# A minibinder against the strand edge of LptC

The surface we are looking at is an exposed β-strand edge, with a partly hydrophobic patch beside it and a short, serine-containing loop nearby. It belongs to LptC, the periplasmic protein of the LPS export ABC transporter, from a Cloacimonadota bacterium.

Here is the target sequence: MKKVFLLILLLFSIIYCQRDQESKKKDEITLAPREGAEQFVLVDTKGNKKNWVLKAERANNYDDSIKIYDVIVEFYDSKGIYNSTLTSDSGVVYSVSGDMSATGHVKVTSKDSTILKTDYLDWNNKRKKIVTEDFVEITKKHSIITGKGMESDPNLEHIEIKKDFHAISRDIKED

And here is the starting binder, 75 residues long: MNIYRRLTLTVGDLVLRNEIAVDEDGNVFMRILDEDGRELEPWRRLSSSDVERAVREAFAIFLRYFFRLYENDRQ

Co-folded model of the target and the binder:
Amino acid sequence: MKKVFLLILLLFSIIYCQRDQESKKKDEITLAPREGAEQFVLVDTKGNKKNWVLKAERANNYDDSIKIYDVIVEFYDSKGIYNSTLTSDSGVVYSVSGDMSATGHVKVTSKDSTILKTDYLDWNNKRKKIVTEDFVEITKKHSIITGKGMESDPNLEHIEIKKDFHAISRDIKED
Amino acid sequence: MNIYRRLTLTVGDLVLRNEIAVDEDGNVFMRILDEDGRELEPWRRLSSSDVERAVREAFAIFLRYFFRLYENDRQ
């Protein structure tokens, strides 16, 4: 029966049209009374090695994508070694391209404690890069880097700032 | 057949696994297992010749299957 597919398609259209209202109105339209019951956990393994782990409070499945909320993603390298953690208020995973986006209080913390903060971040699956056109703040042990627009590897090892590059050296207290 | 990719999805008590395999000729296959490893959907060949595109095709099929089963399981 195709009724489930029809319902999913309708939900996709509604949520896509309401993207600009997501930040505050989402709590007002909650249809699921299952508090704490819907922990979405997705573990991706390539070969016998963990590739990424995604956790979200809620998930809505659509034909070509999944919308997720209260997002935590752990990334691993090709050897299965931990790389970094991303957190955000919401995100989208696009099934066909493998691209992802993260929206709202986006924070990426690498294993060497480099911290990236921005409002919106794309994962370009084909290029294996994280990308944004928004303001970014990158905190390293001895520096803070800011700019507008960024492209980087997911480890935050090779970061390119597109515009308005500014760097401040810091003497971080050791305690 | 060697397992190329495995995706495990957990929502509440429902756990399913999508296994994706690639043969010597580069053909990509998928199957769906329950938590106990029981085959819910047998191996089937995916149409894409590009392995990564076929993996994403399998991912989309698996997620649709999971949420359909999840909706039914909650009745």
């Amino acid at each position: 029966m195709k009724k489930v597919f029809l319902l999913i398609l309708l939900l996709f259209s509604i949520i896509y049209c309401q993207r600009d209202q997501e930040s505050k109105k989402k709590d007002e339209i909650t249809l699921a009374p299952r508090e704490g019951a819907e922990q979405f956990v997705l573990v991706d393994t390539k070969g016998n090695k963990k590739n990424w782990v995604l956790k979200a409070e809620r998930a809505n499945n659509y034909d070509d994508s999944i919308k997720i909320y209260d997002v935590i993603v752990e990334f691993y390298d090709s050897k299965g070694i931990y790389n970094s953690t991303l957190t955000s208020d919401s995100g989208v995973v696009y099934s066909v391209s493998g691209d992802m986006s993260a929206t709202g209080h986006v924070k990426v913390t690498s294993k060497d404690s480099t911290i990236l903060k921005t409002d919106y971040l794309d994962w370009n699956n084909k290029r294996k890069k994280i990308v944004t056109e928004d303001f970014v703040e990158i905190t390293k042990k001895h520096s803070i880097i800011t700019g507008k627009g960024m492209e980087s590897d997911p480890n935050l090892e090779h970061i390119e700032i597109k515009k308005d590059f500014h760097a401040i050296s810091r003497d971080i207290k050791e305690d | 057949m060697n397992i190329y990719r495995r995706l495990t999805l957990t929502v509440g008590d429902l756990v399913l696994r999508n296994e994706i395999a690639v043969d010597e000729d580069g053909n990509v296959f998928m199957r769906i297992l329950d938590e106990d490893g029981r085959e819910l959907e047998p191996w089937r060949r995916l149409s894409s010749s590009d392995v990564e595109r076929a993996v994403r095709e399998a991912f989309a099929i698996f997620l649709r299957y999971f949420f359909r089963l999840y909706e039914n399981d909650r009745q």

All structures and binding effects here come from computation, so experiments might tell a different story.

The binder's first strand runs along the target's edge, with binder Y4, R6, T8 and T10 making backbone hydrogen bonds to target G47, T45, V43 and V41. Between them, binder R5 forms a salt bridge with target D44, while binder L7, L9 and V11 cover a patch that includes target F40 and L42. The binder's helix lies alongside, reaching from the target loop at S95 to S97 across to target I66, N61 and E38.

Each trial mutates the parent, meaning the best binder so far, and is compared with it. Mutations always refer to the binder, and they carry forward only when a variant becomes the parent.

## The strand and the helix beside it

Trial 1 makes R5M, Y70F and R74Y, and predicted binding is far weaker. The variant has no reliable placement on the target. Methionine cannot keep the salt bridge from binder R5 to target D44, which is one plausible cost. But binder Y70, next to target E38, also loses its hydroxyl, and R74 changes too, so we cannot assign the blame.

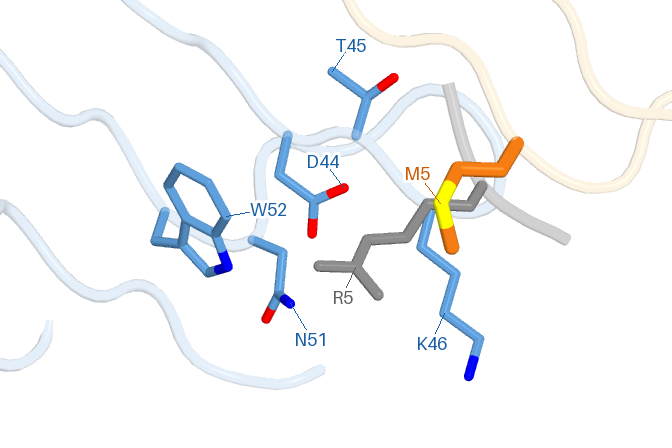
R5M near target D44, K46 and W52, with the old side chain in gray, the new one in orange and target residues in blue. Dashes in these pictures mark polar contacts in a single prediction; a bond that most other predictions lack is treated as absent in the text.

Trial 2 brings R6T, F59R and L63Y, and the modelled interaction gets stronger. The binder shifts. On its helix, position 59 trades contact with target L42 and S95 for a salt bridge to D44. The larger Y63 keeps target I66 and takes over L42 and S95, while binder F67 gains target L31 and I66. On the strand, T6 keeps the backbone bond, and R5 lies less closely against target D44. The helix mutations look complementary, though neither is tested alone. This becomes the parent.

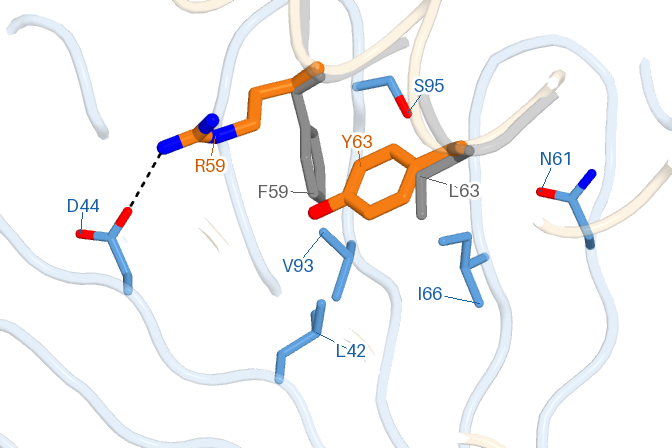
L63Y and F59R with target L42, D44, I66 and S95.

With L9Y, A60K and E71G, trial 3 ranks far lower. No dependable complex emerges. In the parent, binder L9 rests against target F40 and L42, where a bulky, polar-tipped ring may fit poorly. Lysine also adds bulk near target S95, and glycine could loosen the binder's helix.

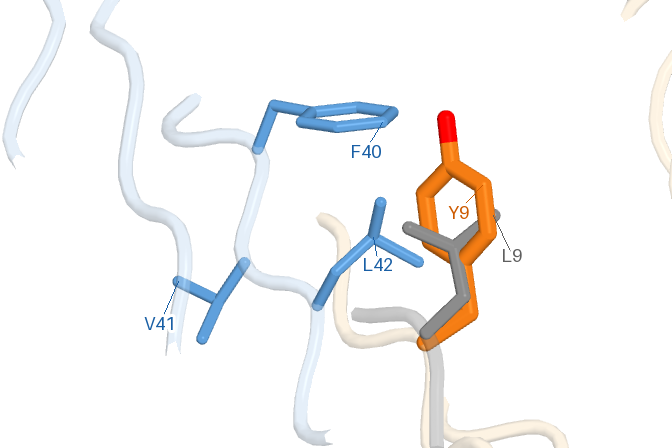
L9Y, overlaid on the parent's pose, with target F40, V41 and L42.

Trial 4 combines T6I, G12A and R74Y, which are computed to be unfavorable. Binder position 6 retains its backbone bond to target T45, and position 12 still grazes target E38 and Q39. Position 74 loses its faint contact with target R34 and E38, and binder F67 leaves target F40. These modest changes offer no clear explanation.

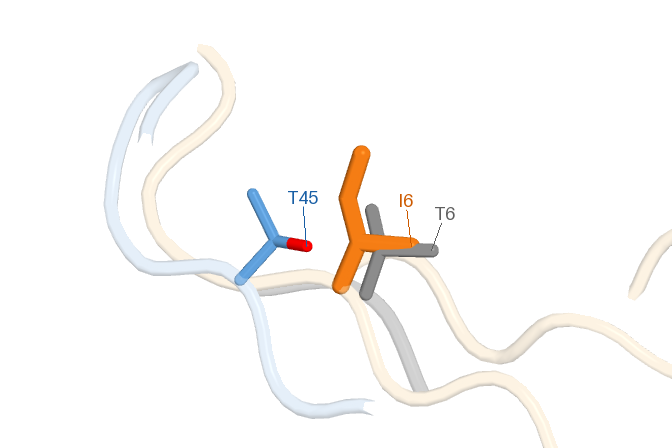
T6I beside target T45.

In trial 5 we have L7K, R56S and Y70F, and predicted binding becomes much weaker. The binder takes up a different pose altogether. Position 7 leaves target L42 and D44, and the short serine at 56 has none of the arginine's contacts with target V96 and S97. Position 70 loses an already marginal contact. Disturbing both strand and helix probably leaves too little to hold the original arrangement.

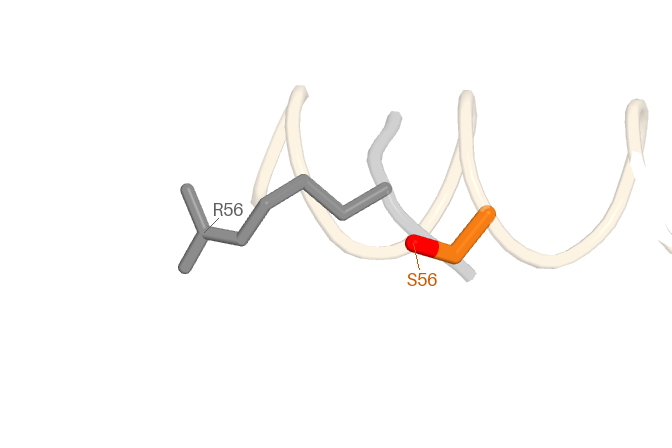
R56S, with the parent overlaid on the new pose and no target residue near enough to draw.

Trial 6, with L7M, D13E and E71K, is predicted to be harmless, ranking about level with the parent. Methionine, flexible and hydrophobic, keeps leucine's contacts with target L42 and D44 and also reaches W52. Binder F67 loses target L31, and the other two mutations lie clear of the target. With no gain, the parent stays.

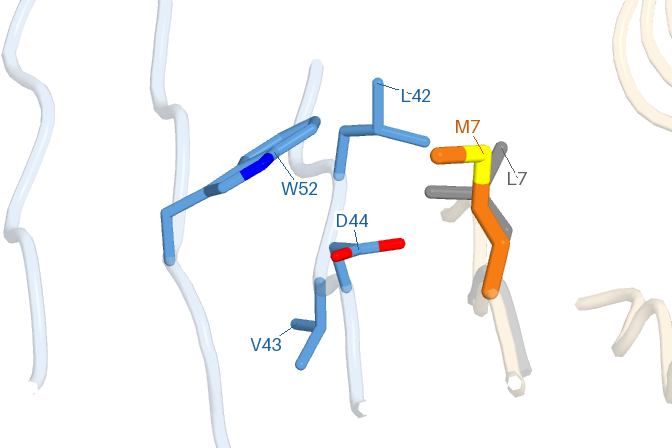
L7M among target L42, D44 and W52.

For trial 7 the mutations are I3K, L9P and E71P, and the modelled interaction gets far weaker. The binder cannot be placed with confidence. Proline has no amide hydrogen and restricts the backbone, so it could distort both the strand over target F40 and L42 and the end of the helix. Binder I3 only brushes target G47 in the parent.

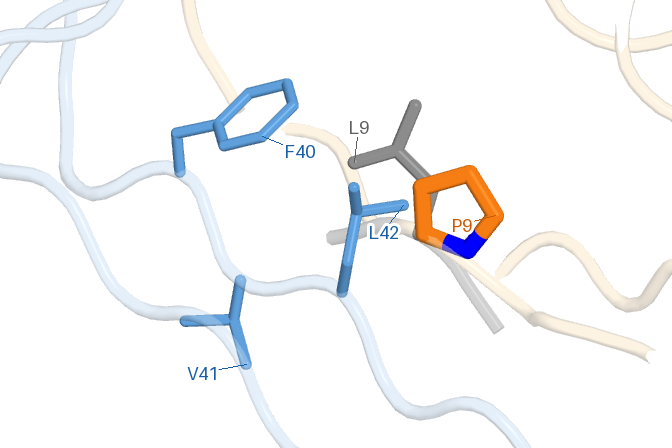
L9P, overlaid on the parent's pose, with target F40, V41 and L42.

Trial 8 introduces I3Y, L7R and R56G, and it ranks much lower. Again there is no trustworthy pose. Arginine puts a charge where leucine covers target L42, and having target D44 nearby evidently does not rescue the combination. Glycine, meanwhile, removes the side chain that holds the target loop at V96 and S97.

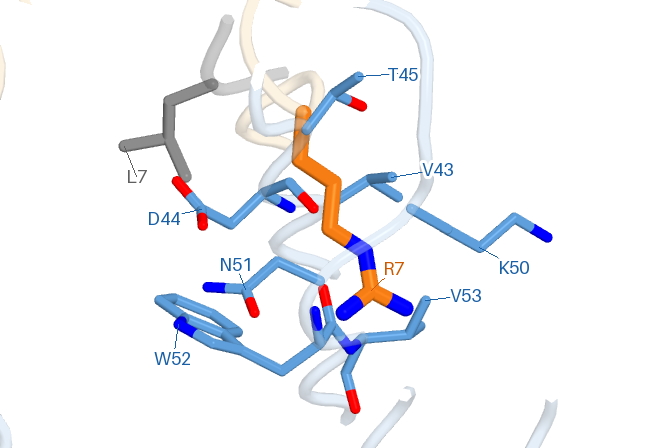
L7R, overlaid on the parent's pose, with target V43, D44 and W52.

## The helix face and the target's serine-valine loop

Trial 9 makes L7Y, R64M and F67H, and predicted binding is weaker. Tyrosine keeps target L42 and D44 and adds W52, while position 64 stays clear of the target. Histidine, however, gives up the phenylalanine's packing against target L31, F40, N61 and I66. As the binder shifts, its R56 loses packing with target V96, its Y63 leaves target L42, and its R5 nears the like-charged target K128. Poorer helix packing may outweigh a new bond from binder Y63 to the backbone of target Y62.

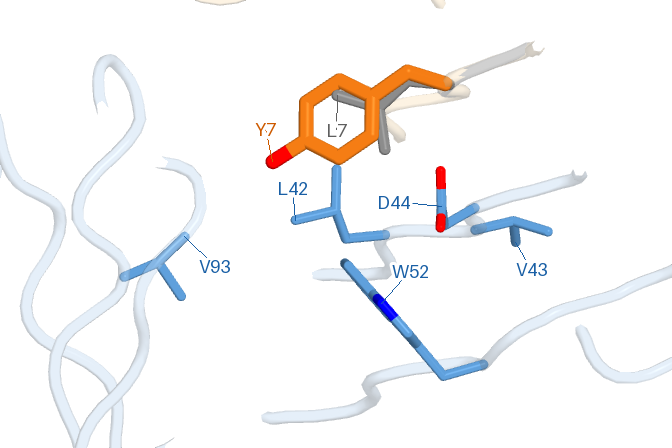
L7Y with target L42, D44 and W52, the parent overlaid on the new pose.

Next come R56Y, R59F and F67Y in trial 10, and they are computed to be unfavorable. Binder Y56 engages the target well, lying along V96 to G98 and hydrogen bonding to N125 and the S97 backbone. But position 59 loses its salt bridge to target D44, and in the shifted pose position 67 exchanges its broad patch for target I29 alone. Gains at one end of the helix apparently fail to cover losses further along.

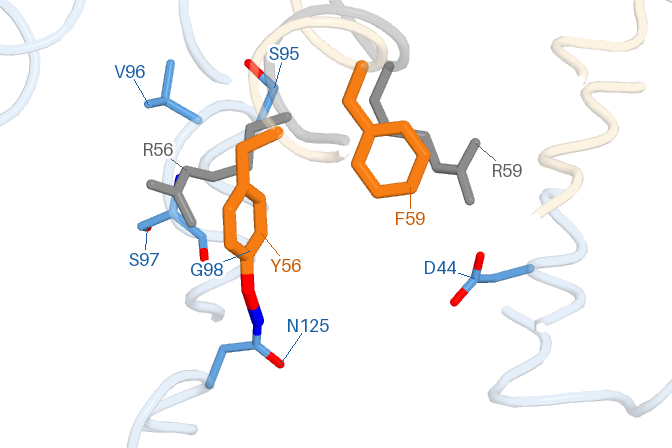
R56Y and R59F with target D44, V96, S97 and N125.

Trial 11 tries S49N, Y63W and R64K, and predicted binding is stronger. Tryptophan keeps the contacts with target L42, I66 and S95 and adds a hydrogen bond to the S95 backbone, for which its ring NH is a natural donor. The binder shifts, and its F67 leaves target L31 and F40. Neither position 49 nor 64 holds a steady target contact, so tryptophan is the likeliest contributor. All three mutations pass into the new parent.

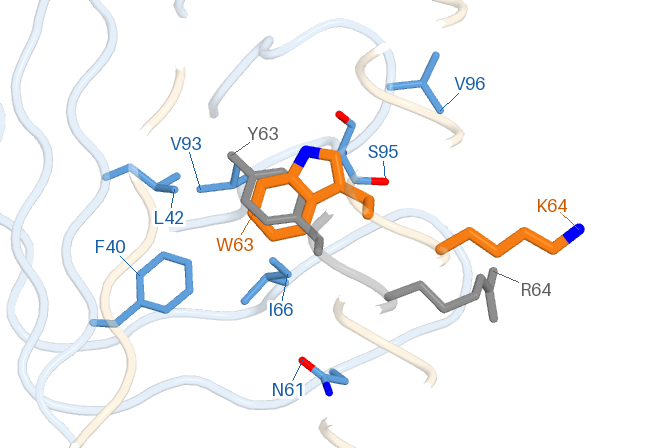
Y63W and R64K with target L42, I66, S95 and V96.

Trial 12 carries T8N, R56A and W63N, and the modelled interaction gets much weaker. Binder position 8 keeps its backbone bond to target V43. Alanine at 56 only skims the target loop, and asparagine at 63 retains I66 but loses L42 and S95. Binder F66 and F67 find target F40 and A59 in the shifted pose, which seems a poor substitute for two large side chains.

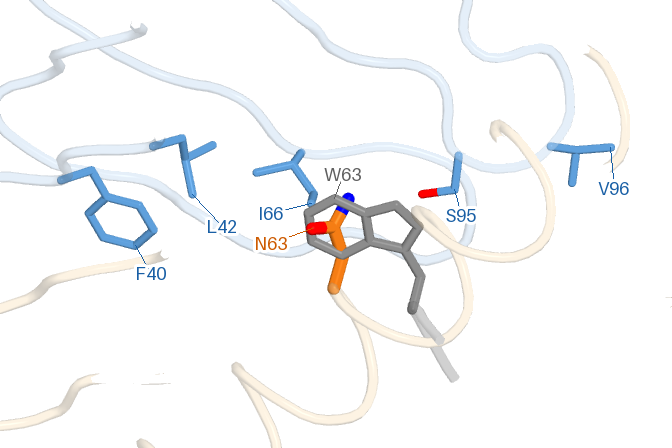
W63N with target L42, I66 and S95.

## Along the paired strands

In trial 13, Y4F, R5Q and T6N are predicted to be harmful. The binder shifts, though its backbone bonds to target G47 and T45 survive. What goes is side-chain contact: positions 4 and 5 no longer lie firmly against target K46, and neutral glutamine loses the salt bridge to D44. Strand pairing seems to need the support of these side chains.

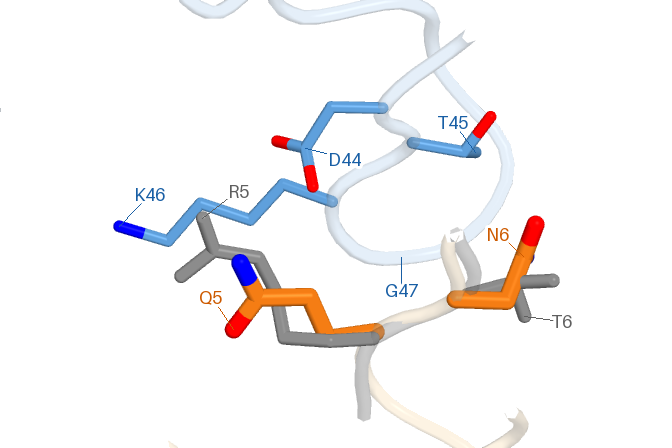
R5Q and T6N with target D44, T45 and K46, the parent overlaid on the new pose.

Trial 14 applies L9F, G12D and F67I, and it ranks far below the parent. Its placement is too uncertain to read contacts from. Phenylalanine may crowd target F40 and L42. Equally, binder G12 now makes a backbone bond to target Q39 in the parent, which aspartate could disturb, and isoleucine replaces the ring beside target N61.

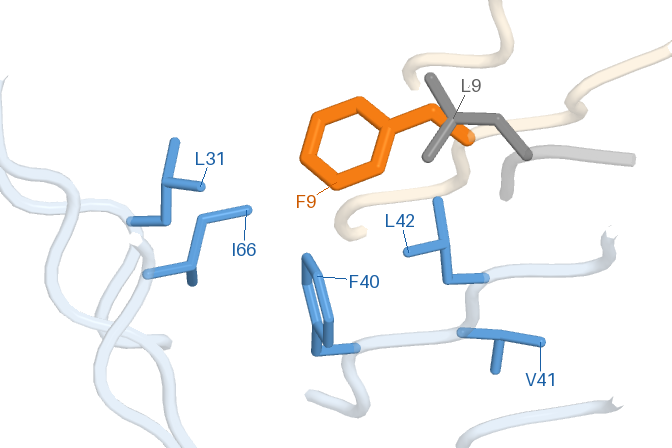
L9F with target L31, F40, L42 and I66.

With L7S, T8I and W63L in trial 15, predicted binding is weaker. Serine hydrogen bonds to target D44 but gives up L42. Leucine at 63 also loses target L42, along with S95, and keeps only I66. Position 8 retains its backbone bond. In the shifted pose, binder F67 regains target F40 and binder Y70 bonds to target E38, but these apparently cannot make up for the lost packing around target L42.

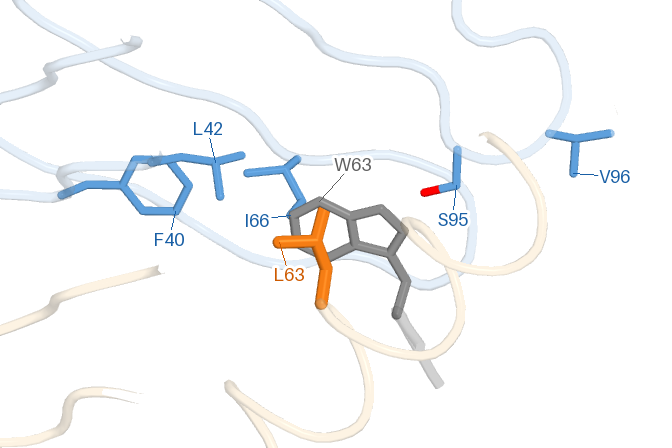
W63L with target L42, I66 and S95.

Trial 16 makes R5P, V11I and F66L, which are computed to be highly unfavorable. No convincing pose is found. Proline removes the charge that pairs with target D44 and may bend the binder's strand, making it the leading suspect. The milder changes, at position 11 beside target E38 and F40 and at position 66 near target N61, could also contribute.

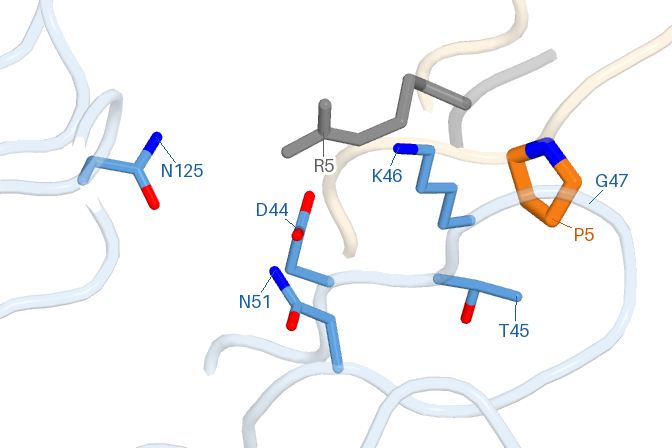
R5P, overlaid on the parent's pose, with target D44, T45 and K46.

Trial 17 changes the same strand through Y4L, R5L and L7H, and the modelled interaction gets far weaker. The binder has no well-defined position on the target. Together these mutations remove the ring against target K46 and the arginine paired with D44, and put a more polar group over L42. Their effects cannot be separated.

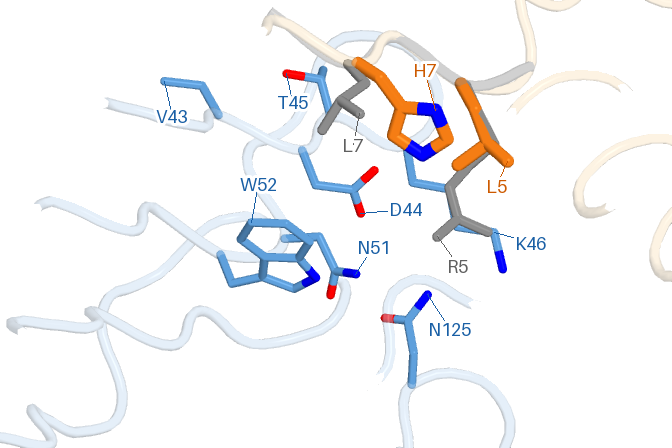
R5L and L7H, overlaid on the parent's pose, with target D44, K46 and W52.

## Where the helix meets the loop

Trial 18 combines R53E, A60P and W63Y, and it is predicted to be helpful. Proline, usually risky in a helix, settles against target S95 and V96, where alanine had only grazed V96. Tyrosine keeps target L42, I66 and S95 without tryptophan's hydrogen bond, and position 53 stays clear of the target. As the binder shifts, its R59 trades the salt bridge with target D44 for contact with S95 and hydrogen bonds to the backbone of V96 and S97. A closer fit to the loop plausibly explains the gain, though no mutation is isolated. This becomes the parent.

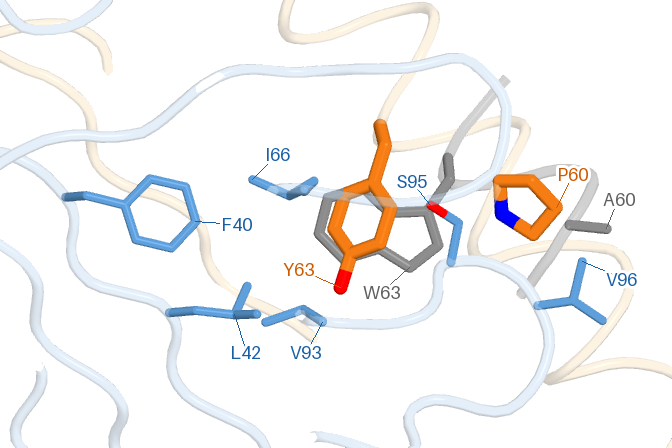
W63Y and A60P with target L42, I66, S95 and V96.

## What this target wants

The design from trial 18 is the best overall. It carries R6T, S49N, R53E, F59R, A60P, L63Y and R64K, ranks far above the start, and has a confidently predicted interface.

Here is its sequence: MNIYRTLTLTVGDLVLRNEIAVDEDGNVFMRILDEDGRELEPWRRLSSNDVEEAVREARPIFYKYFFRLYENDRQ

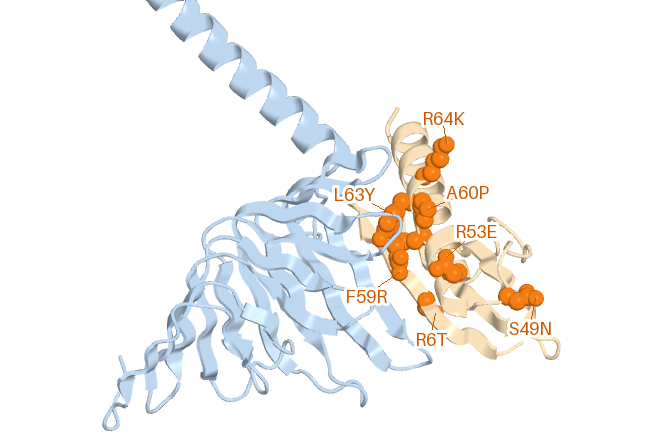
The whole final complex, with the target in pale blue, the binder in pale orange and side chains that differ from the start as orange spheres.

The predictions favor an unbroken binder strand, paired through positions 4, 6, 8 and 10 with the target's edge. They favor tyrosine at 4 against target K46, arginine at 5 for target D44, and moderately sized hydrophobic side chains at 7, 9 and 11 over target L42 and F40. Methionine appears tolerated at 7, while every variant that replaces L9 fares far worse.

On the binder's helix, they favor a large aromatic at 63, tyrosine or tryptophan, spanning target L42, I66 and S95. They also favor arginines at 56 and 59 and proline at 60 against the target loop, with phenylalanine kept at 67 beside target N61.

The things to avoid, by these predictions, are proline in the binder's strand, loss of the charge at 5, polar or charged side chains at 7, bulky rings at 9, and small side chains at 56 or 63. Because the mutations always come in groups, each of these preferences is an inference from the overall pattern.